User: The target is an SCP-2 sterol transfer family protein from Gammaproteobacteria.

Target sequence: MTKFDLLLVFMAGRMQYLSHHHAGFMAMLHNRQFVIQLQTSDMSSVRYFSIKNRRIRSHAQAHNKPDFSLSFKDADYAVKILSKATPMAFMKGMQEGNIKMEGDFGLLMWFNNAAKYLQPDVPKPVRQAIKWVKSQRQNKRQAA

Starting minibinder: SRQLRDAMEDAVQVVADDPNASDEDVEEARQFTEYPRDNMSTPKAIIVIVAFSLVRNMKMIEDYLFN

Computed backbone of the complex, before any changes:
Amino acid sequence: MTKFDLLLVFMAGRMQYLSHHHAGFMAMLHNRQFVIQLQTSDMSSVRYFSIKNRRIRSHAQAHNKPDFSLSFKDADYAVKILSKATPMAFMKGMQEGNIKMEGDFGLLMWFNNAAKYLQPDVPKPVRQAIKWVKSQRQNKRQAA
Amino acid sequence: SRQLRDAMEDAVQVVADDPNASDEDVEEARQFTEYPRDNMSTPKAIIVIVAFSLVRNMKMIEDYLFN
Repeated sequence: MTKFDLLLVFMAGRMQYLSHHHAGFMAMLHNRQFVIQLQTSDMSSVRYFSIKNRRIRSHAQAHNKPDFSLSFKDADYAVKILSKATPMAFMKGMQEGNIKMEGDFGLLMWFNNAAKYLQPDVPKPVRQAIKWVKSQRQNKRQAA
Repeated sequence: SRQLRDAMEDAVQVVADDPNASDEDVEEARQFTEYPRDNMSTPKAIIVIVAFSLVRNMKMIEDYLFN
């Protein structure tokens, strides 16, 4: 299981959780019926997300007819392009055929909006405090 | 067309309204809309900006999972 596969699994679980517990995310499912698929071109990684009846379901397999698909060359490339996260890198990937999108591009907008909810709701100061506590024993002799 | 320009402004606004986006992310999206047009259509630029925003949010999830 690649890092890209783990990311897709987490996104699926997170969206399913939010669909039952978060009013803002639940509103995004209202009056929506579609399938979005994320994959690699070599199909070593694939997952589709089915939105229907205010529910979201996900399966680690190709759908027969996704309404929108986003493909990366392979799993290693997908993780690399995620790490760079720049408009120019994404445009270059599309120009070179390493990133492909097909179908209803309005669903890209939907998916982007959904992605905003997926981060764990842990404020940055809290996260830094946790890291500080974990490092405390290694840094006891630090002059501060 | 006007519809495409309105959609491009909406795409930049999506980045600007994202509580997870830094000021640098918003500025990078805006600067990308101002790139010379000779090799980039407005629909392609809109797609790239929205994809950039999506990838930024996925990157934060990746950092959470693996850091």

Advisor: Every structure and binding outcome here is computed, not measured.

User: Can a binder with aspartate in place of Glu28 and glutamine in place of Lys44 out-bind the starting design?

Advisor: No, it is predicted to tie. Either acid at position 28 only grazes target Thr86 and Pro87, and neither residue at 44 keeps a contact. The starting design remains the parent, on which replacements are made.

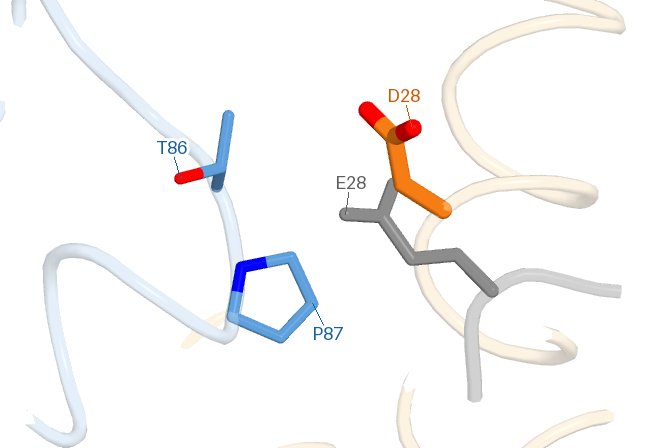
Aspartate in place of Glu28 near target Thr86 and Pro87, with the old side chain gray, the new one orange and target residues blue. These views use one predicted model apiece and draw its polar contacts as dashes; the text goes by what most predictions agree on, which may be fewer bonds.

User: Assume glutamine in place of Lys44, phenylalanine in place of Glu62 and tryptophan in place of Tyr64. Is binding predicted to drop?

Advisor: No, it is predicted to rise. On the binder's third helix, Glu62 hardly reaches the target, whereas phenylalanine rests against target Lys3, Val79 and Leu82. Tryptophan keeps tyrosine's contacts with target Phe10 and Pro120, and position 44 stays unengaged. Covering a largely nonpolar patch with a ring plausibly helps, though no replacement is isolated. This design becomes the parent.

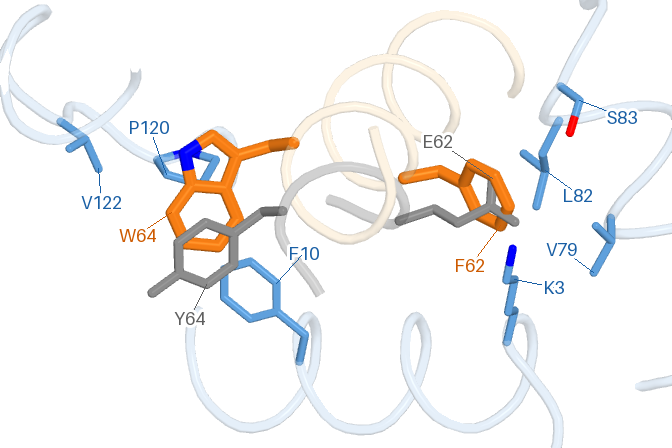
Phenylalanine in place of Glu62 and tryptophan in place of Tyr64, with target Lys3, Phe10, Val79, Leu82 and Pro120.

User: Which way does affinity shift with isoleucine in place of Phe52 and arginine in place of Asn57?

Advisor: Sharply upward, in the prediction. Position 52 keeps target Pro87 and Phe90 while trading Ala85 and Thr86 for Met94. Arginine retains the hydrogen bond to target Asn112, loses the one to Gln119, and lies along Ala115 and Lys116. Its long chain may pack well enough to offset that lysine's like charge. Both replacements enter the parent.

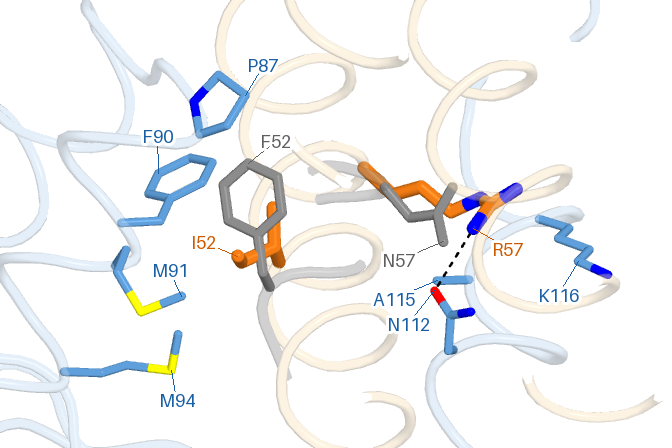
Isoleucine in place of Phe52 and arginine in place of Asn57, with target Pro87, Phe90, Met94, Asn112 and Lys116.

User: Should leucine in place of Ile46, glycine in place of Ala51 and asparagine in place of Leu65 be avoided?

Advisor: Not necessarily; together they are predicted to be neutral. Position 46 moves from target Met109 to Phe105, glycine loosens contact with target Met101, and asparagine keeps target Phe10 but loses Leu7. New contacts elsewhere may compensate. The parent stays.

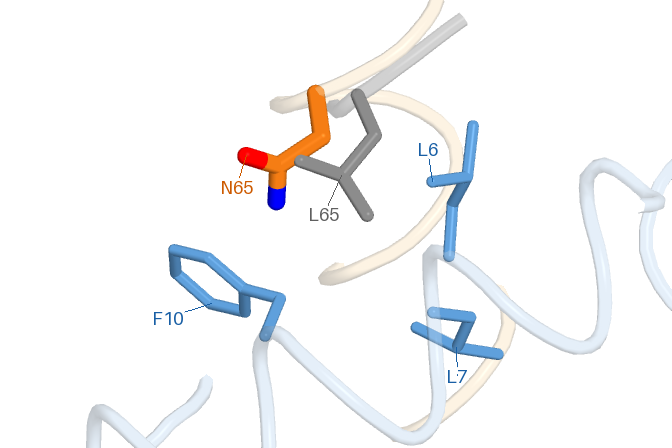
Asparagine in place of Leu65, beside target Leu6, Leu7 and Phe10.

User: Can aspartate in place of Glu28, tryptophan in place of Phe32 and lysine in place of Arg57 beat the parent?

Advisor: No, predicted binding falls far short. In the second helix, position 28 loses its faint contact, and tryptophan keeps target Pro87 and Met91 but not Met88. Lysine preserves arginine's partners, while binder Asp10 loses its salt bridge to target Lys116. Aspartate's earlier tie casts suspicion on the other two replacements.

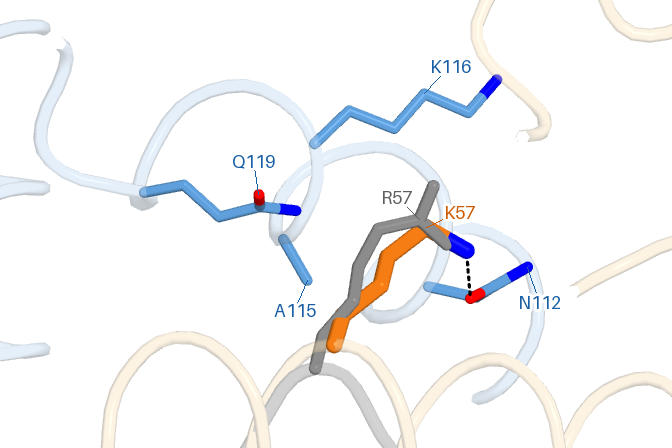
Lysine in place of Arg57, with target Asn112, Ala115 and Lys116.

User: Suppose the binder has isoleucine in place of Leu54, phenylalanine in place of Val55 and isoleucine in place of Arg57. Does predicted binding drop?

Advisor: Yes, a large drop is expected. Positions 54 and 57 both lose hydrogen bonds to target Asn112, as does binder Asp10, although binder Ser53 gains one. Phenylalanine keeps target Phe90 but trades Phe72 for Ile81 and Leu82. Disturbed polar pairing is one possible cause, added bulk another.

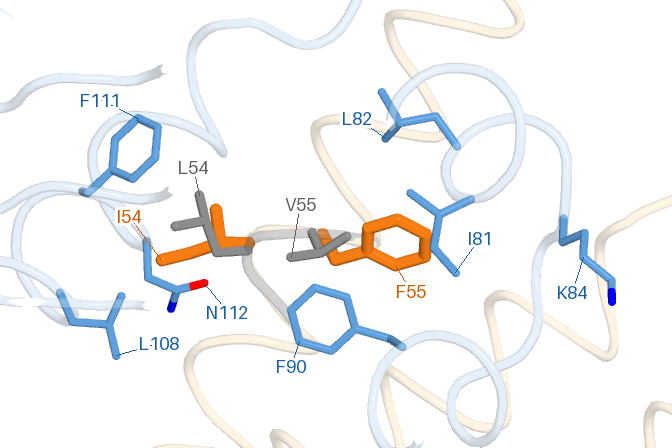
Isoleucine in place of Leu54 and phenylalanine in place of Val55, with target Leu82, Phe90, Phe111 and Asn112.

User: Predict the shift in affinity with alanine in place of Asp10, valine in place of Ile52 and aspartate in place of Leu65.

Advisor: Downward; modelled affinity falls steeply. Alanine, in the first helix, cannot supply the hydrogen bond to target Asn112 or the salt bridge to Lys116. Valine trades target Met94 for Thr86. Aspartate abandons target Leu7 and Phe10, a greasy surface that probably suits a charge poorly.

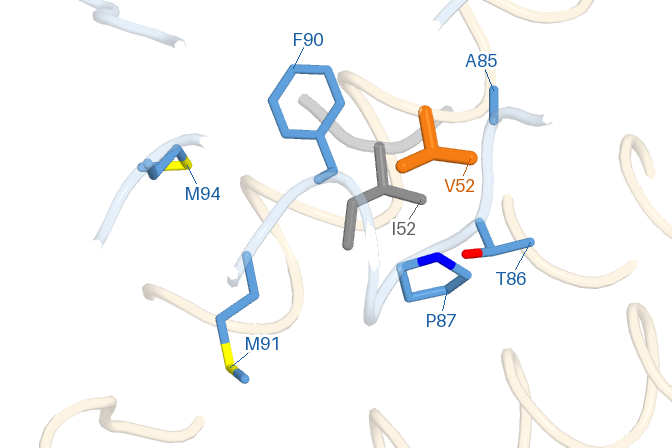
Valine in place of Ile52, near target Thr86, Pro87, Phe90 and Met94.

User: Should valine in place of Pro19 and leucine in place of Ile61 be avoided?

Advisor: Not necessarily; predicted binding stays about level. In the binder's loop, valine keeps proline's contact with target Arg127 and adds Ile130. Leucine meets the same target Leu7, Phe10 and Leu118 as isoleucine, suggesting that this patch accepts either shape. Neither replacement is kept.

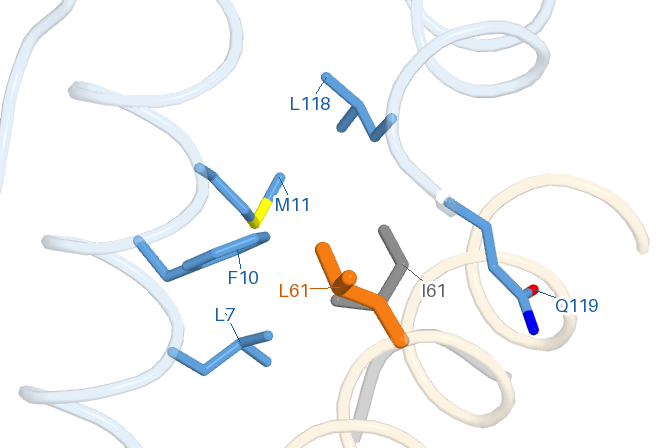
Leucine in place of Ile61, with target Leu7, Phe10 and Leu118.

User: Can a design with glutamate in place of Asn20, glutamate in place of Ala51 and phenylalanine in place of Leu65 out-bind the parent?

Advisor: No, it is predicted to be much weaker. Loop position 20 loses its hydrogen bond to target Lys134, and phenylalanine exchanges target Leu7 for Leu6. Where alanine touches target Met101, glutamate sits among Met94, Met101 and Leu108. Burying a charge there is probably costly, though its share of the loss is unknown.

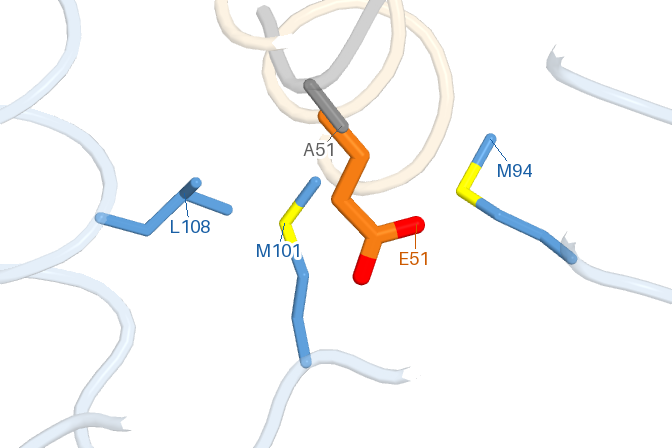
Glutamate in place of Ala51, among target Met94, Met101 and Leu108.

User: Assume glutamine in place of Lys59 and aspartate in place of Phe66. Is binding expected to drop?

Advisor: Yes, the predicted loss is large. Glutamine gives up target Ala85 but hydrogen-bonds to the backbone of Ile81. Aspartate forms a salt bridge with target Lys3, sacrificing the ring's packing against Lys3 and Leu6. Binder Arg57 also loses its bond to target Asn112. The new polar contacts apparently cannot repay these losses.

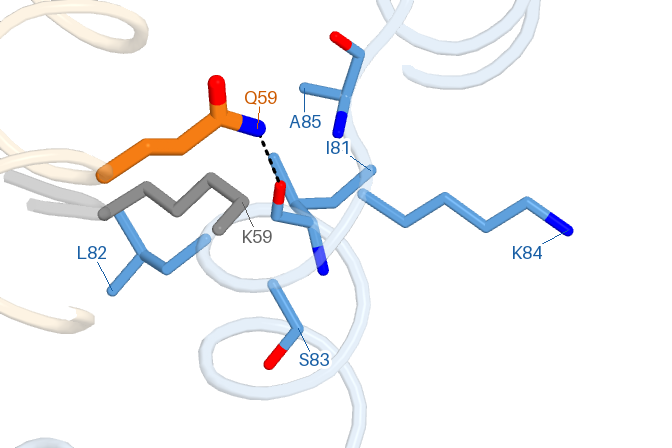
Glutamine in place of Lys59, beside target Ile81, Leu82 and Ala85.

User: Where does affinity go with glutamate in place of Asp10 and valine in place of Ile61?

Advisor: Neither up nor down appreciably, by prediction. Glutamate keeps the hydrogen bond to target Asn112 without the salt bridge to Lys116, suggesting that the bridge is dispensable. Valine, though smaller, still reaches target Leu7, Phe10 and Leu118. The parent is unchanged.

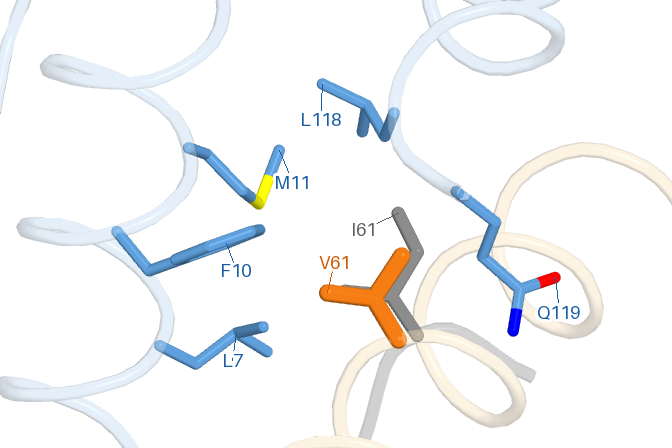
Valine in place of Ile61, with target Leu7, Phe10 and Leu118.

User: Should asparagine in place of Asp17, methionine in place of Arg56 and lysine in place of Arg57 be avoided?

Advisor: As a set, yes; computed binding drops heavily. Position 17 loses its backbone hydrogen bond to target Arg127. Methionine keeps target Phe90 and adds Pro87. Lysine still bonds to target Asn112, now through that residue's backbone too, while binder Asp10 lets go. These mixed changes do not clearly explain so large a loss.

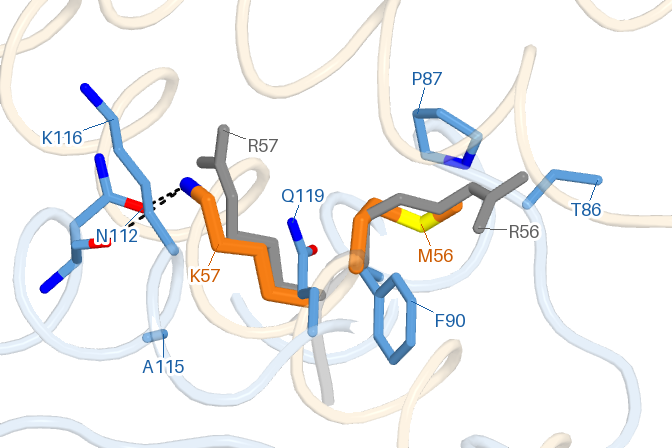
Lysine in place of Arg57 and methionine in place of Arg56, with target Pro87, Phe90, Asn112 and Lys116.

User: Can leucine in place of Val55 and glutamate in place of Arg57 improve on the parent?

Advisor: No, expected binding is far weaker. Leucine adds target Leu70, Ile99 and Met101 to valine's contacts. Glutamate bonds to target Gln119 instead of Asn112 and forms no salt bridge with Lys116, while binder Asp10 loses its bonds to both Asn112 and Lys116. The extra packing may be outweighed by this polar rearrangement.

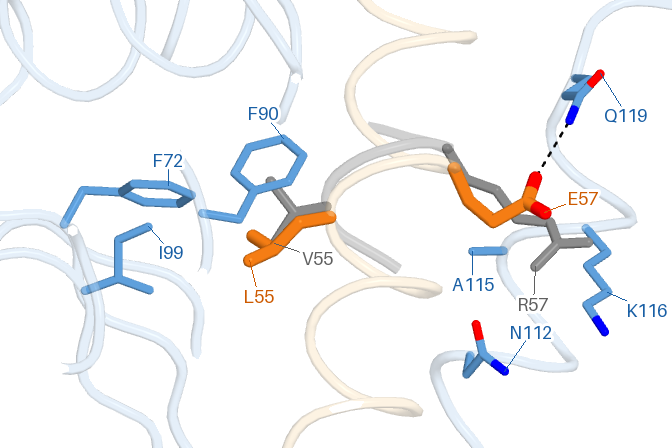
Leucine in place of Val55 and glutamate in place of Arg57, with target Phe72, Phe90, Asn112 and Gln119.

User: Assume glutamate in place of Pro19 and tyrosine in place of Arg56. Is a drop predicted?

Advisor: No, binding is predicted to stay about level. Glutamate turns proline's packing against target Arg127 into a salt bridge, and tyrosine keeps target Phe90 while adding Pro87. Competition from water may leave the bridge worth little. The parent stands.

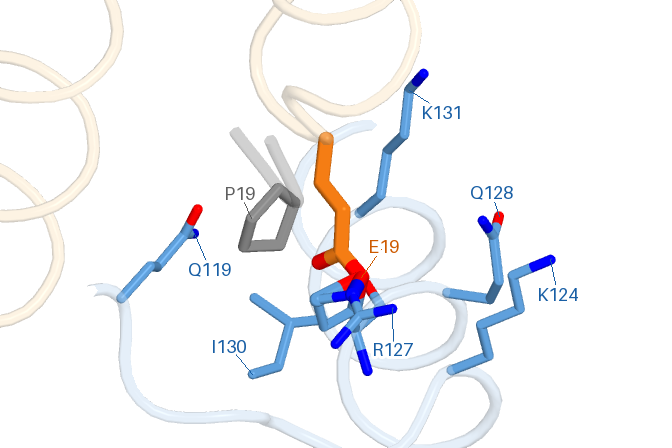
Glutamate in place of Pro19, near target Arg127, Ile130 and Lys131.

User: Predict the direction for threonine in place of Ile47, alanine in place of Val50 and alanine in place of Arg57.

Advisor: Downward, with a large predicted loss of affinity. Threonine still touches target Phe105, but position 50 loses target Met109 and Asn112, keeping only Leu108. Alanine at 57 forfeits the hydrogen bond to target Asn112 and merely brushes the surface. The shorter side chains probably leave this target helix poorly covered.

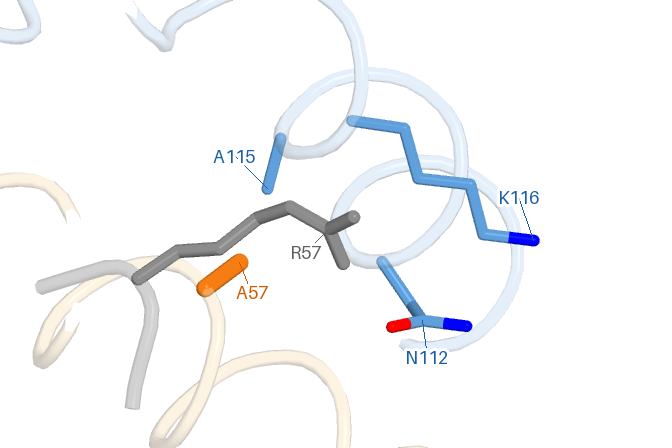
Alanine in place of Arg57, with target Asn112, Ala115 and Lys116.

User: Should isoleucine in place of Asp18 and serine in place of Glu28 be avoided?

Advisor: Together, yes; modelled binding is much worse. Loop position 18 loses its backbone hydrogen bond to target Lys131, and binder Asp10 loses its bonds to target Asn112 and Lys116. Serine, like glutamate, only skims target Pro87. The loop change may unsettle the binder's seating, but that is uncertain.

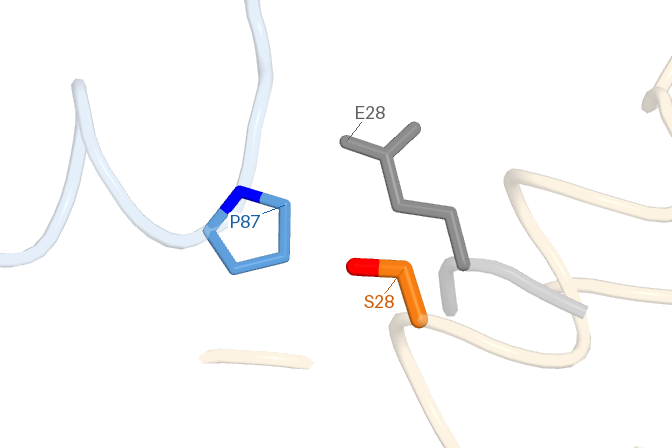
Serine in place of Glu28 near target Pro87, with the old binder laid onto the new pose.

User: Can a design with phenylalanine in place of Met58 and leucine in place of Phe62 out-bind the parent?

Advisor: No, it trails far behind in the prediction. The ring at 58 keeps target Met11, loses Phe72 and adds Leu7, Leu38, Leu82 and Phe111. Leucine at 62 trades target Val79 and Ser83 for Leu7. More neighbors need not mean a better fit: a rigid ring may crowd a space that flexible methionine suits.

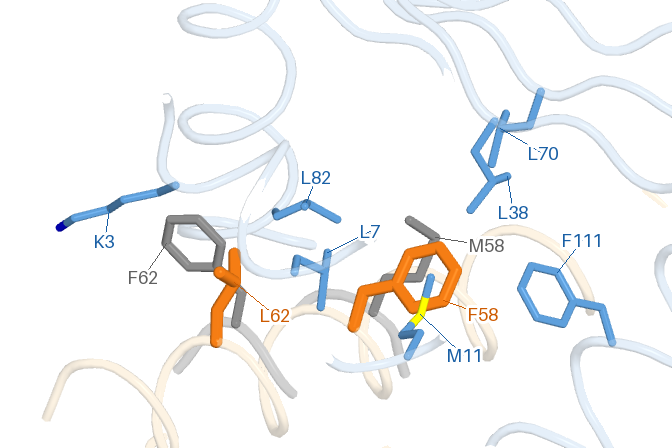
Phenylalanine in place of Met58 and leucine in place of Phe62, with target Leu7, Met11, Leu82 and Phe111.

User: Suppose there is leucine in place of Lys59 and methionine in place of Leu65. Is binding predicted to fall?

Advisor: Yes, it is predicted to fall sharply. Both positions keep their partners, with leucine adding target Ser83 and methionine adding target Leu6, so local contacts do not explain it. Farther away, binder Asp10 loses its bonds to target Asn112 and Lys116.

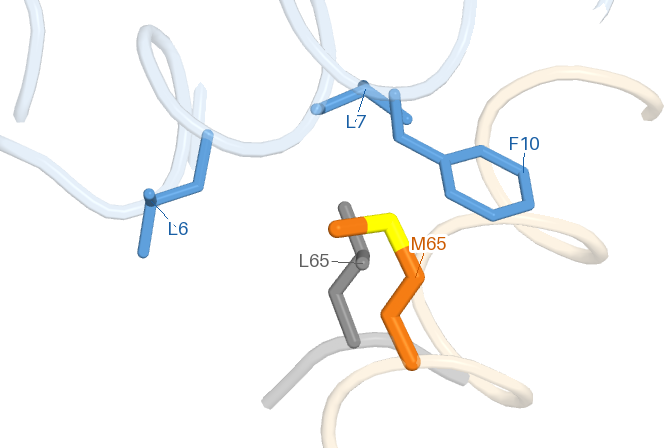
Methionine in place of Leu65, beside target Leu6, Leu7 and Phe10.

User: Which way does affinity move with glutamate in place of Met8 and phenylalanine in place of Ile52?

Advisor: Upward; predicted affinity rises. Neither residue at 8 holds a contact. Phenylalanine keeps target Pro87 and Phe90 and loses Met94, while binder Phe32 and Ala51 gain target Phe90, and binder Glu28 settles against target Pro87. Closer packing there may help, though an indirect effect of position 8 is possible. Both replacements are kept.

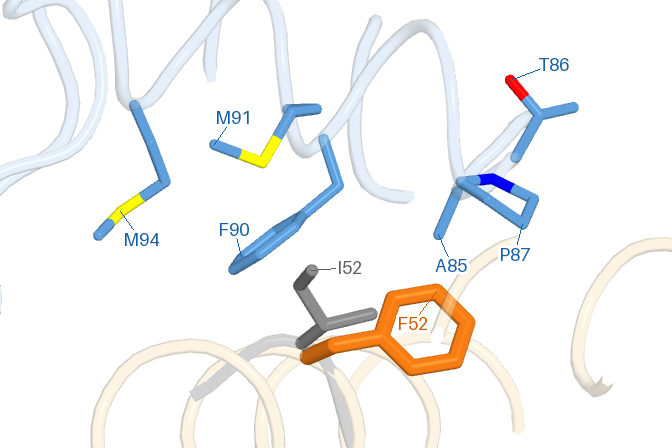
Phenylalanine in place of Ile52, with target Pro87, Phe90 and Met94.

User: Which design is best overall?

Advisor: This last one, which has a confidently modelled interface and far better predicted binding than the start: SRQLRDAEEDAVQVVADDPNASDEDVEEARQFTEYPRDNMSTPQAIIVIVAFSLVRRMKMIFDWLFN

It carries Glu8, Gln44, Arg57, Phe62 and Trp64, with position 52 back at its original phenylalanine.

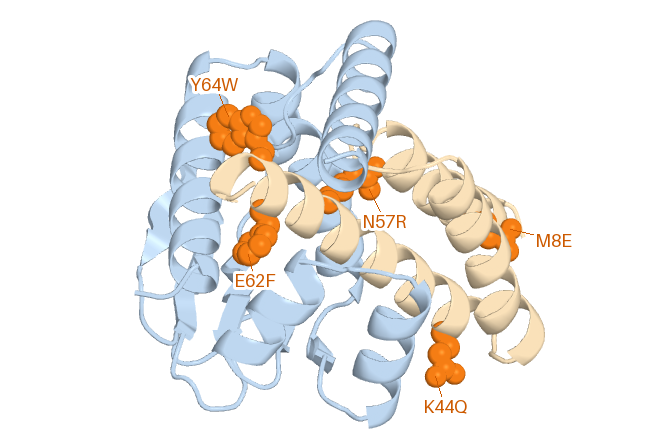
The final complex, with the target pale blue, the binder pale orange and side chains that differ from the start as orange spheres.

User: What does this target want from a binder?

Advisor: The predictions favor a largely hydrophobic face on the third helix. Binder Ala51, Phe52 and Val55, helped by Phe32, gather around target Phe90, while binder Val50 and Leu54 cover target Leu108. Farther along the binder, they favor flexible Met58, an aliphatic residue at 61 and aromatics at 62, 64 and 66. The polar anchor appears to be target Asn112, bonded by binder Arg57, the backbone of Leu54 and an acid at position 10.

They argue against replacing binder Arg57, even with lysine, putting acids at 51, 65 or 66, or adding bulk at 55 or 58, whereas positions 19 and 61 look tolerant. Because the replacements come in groups, each of these preferences remains an inference.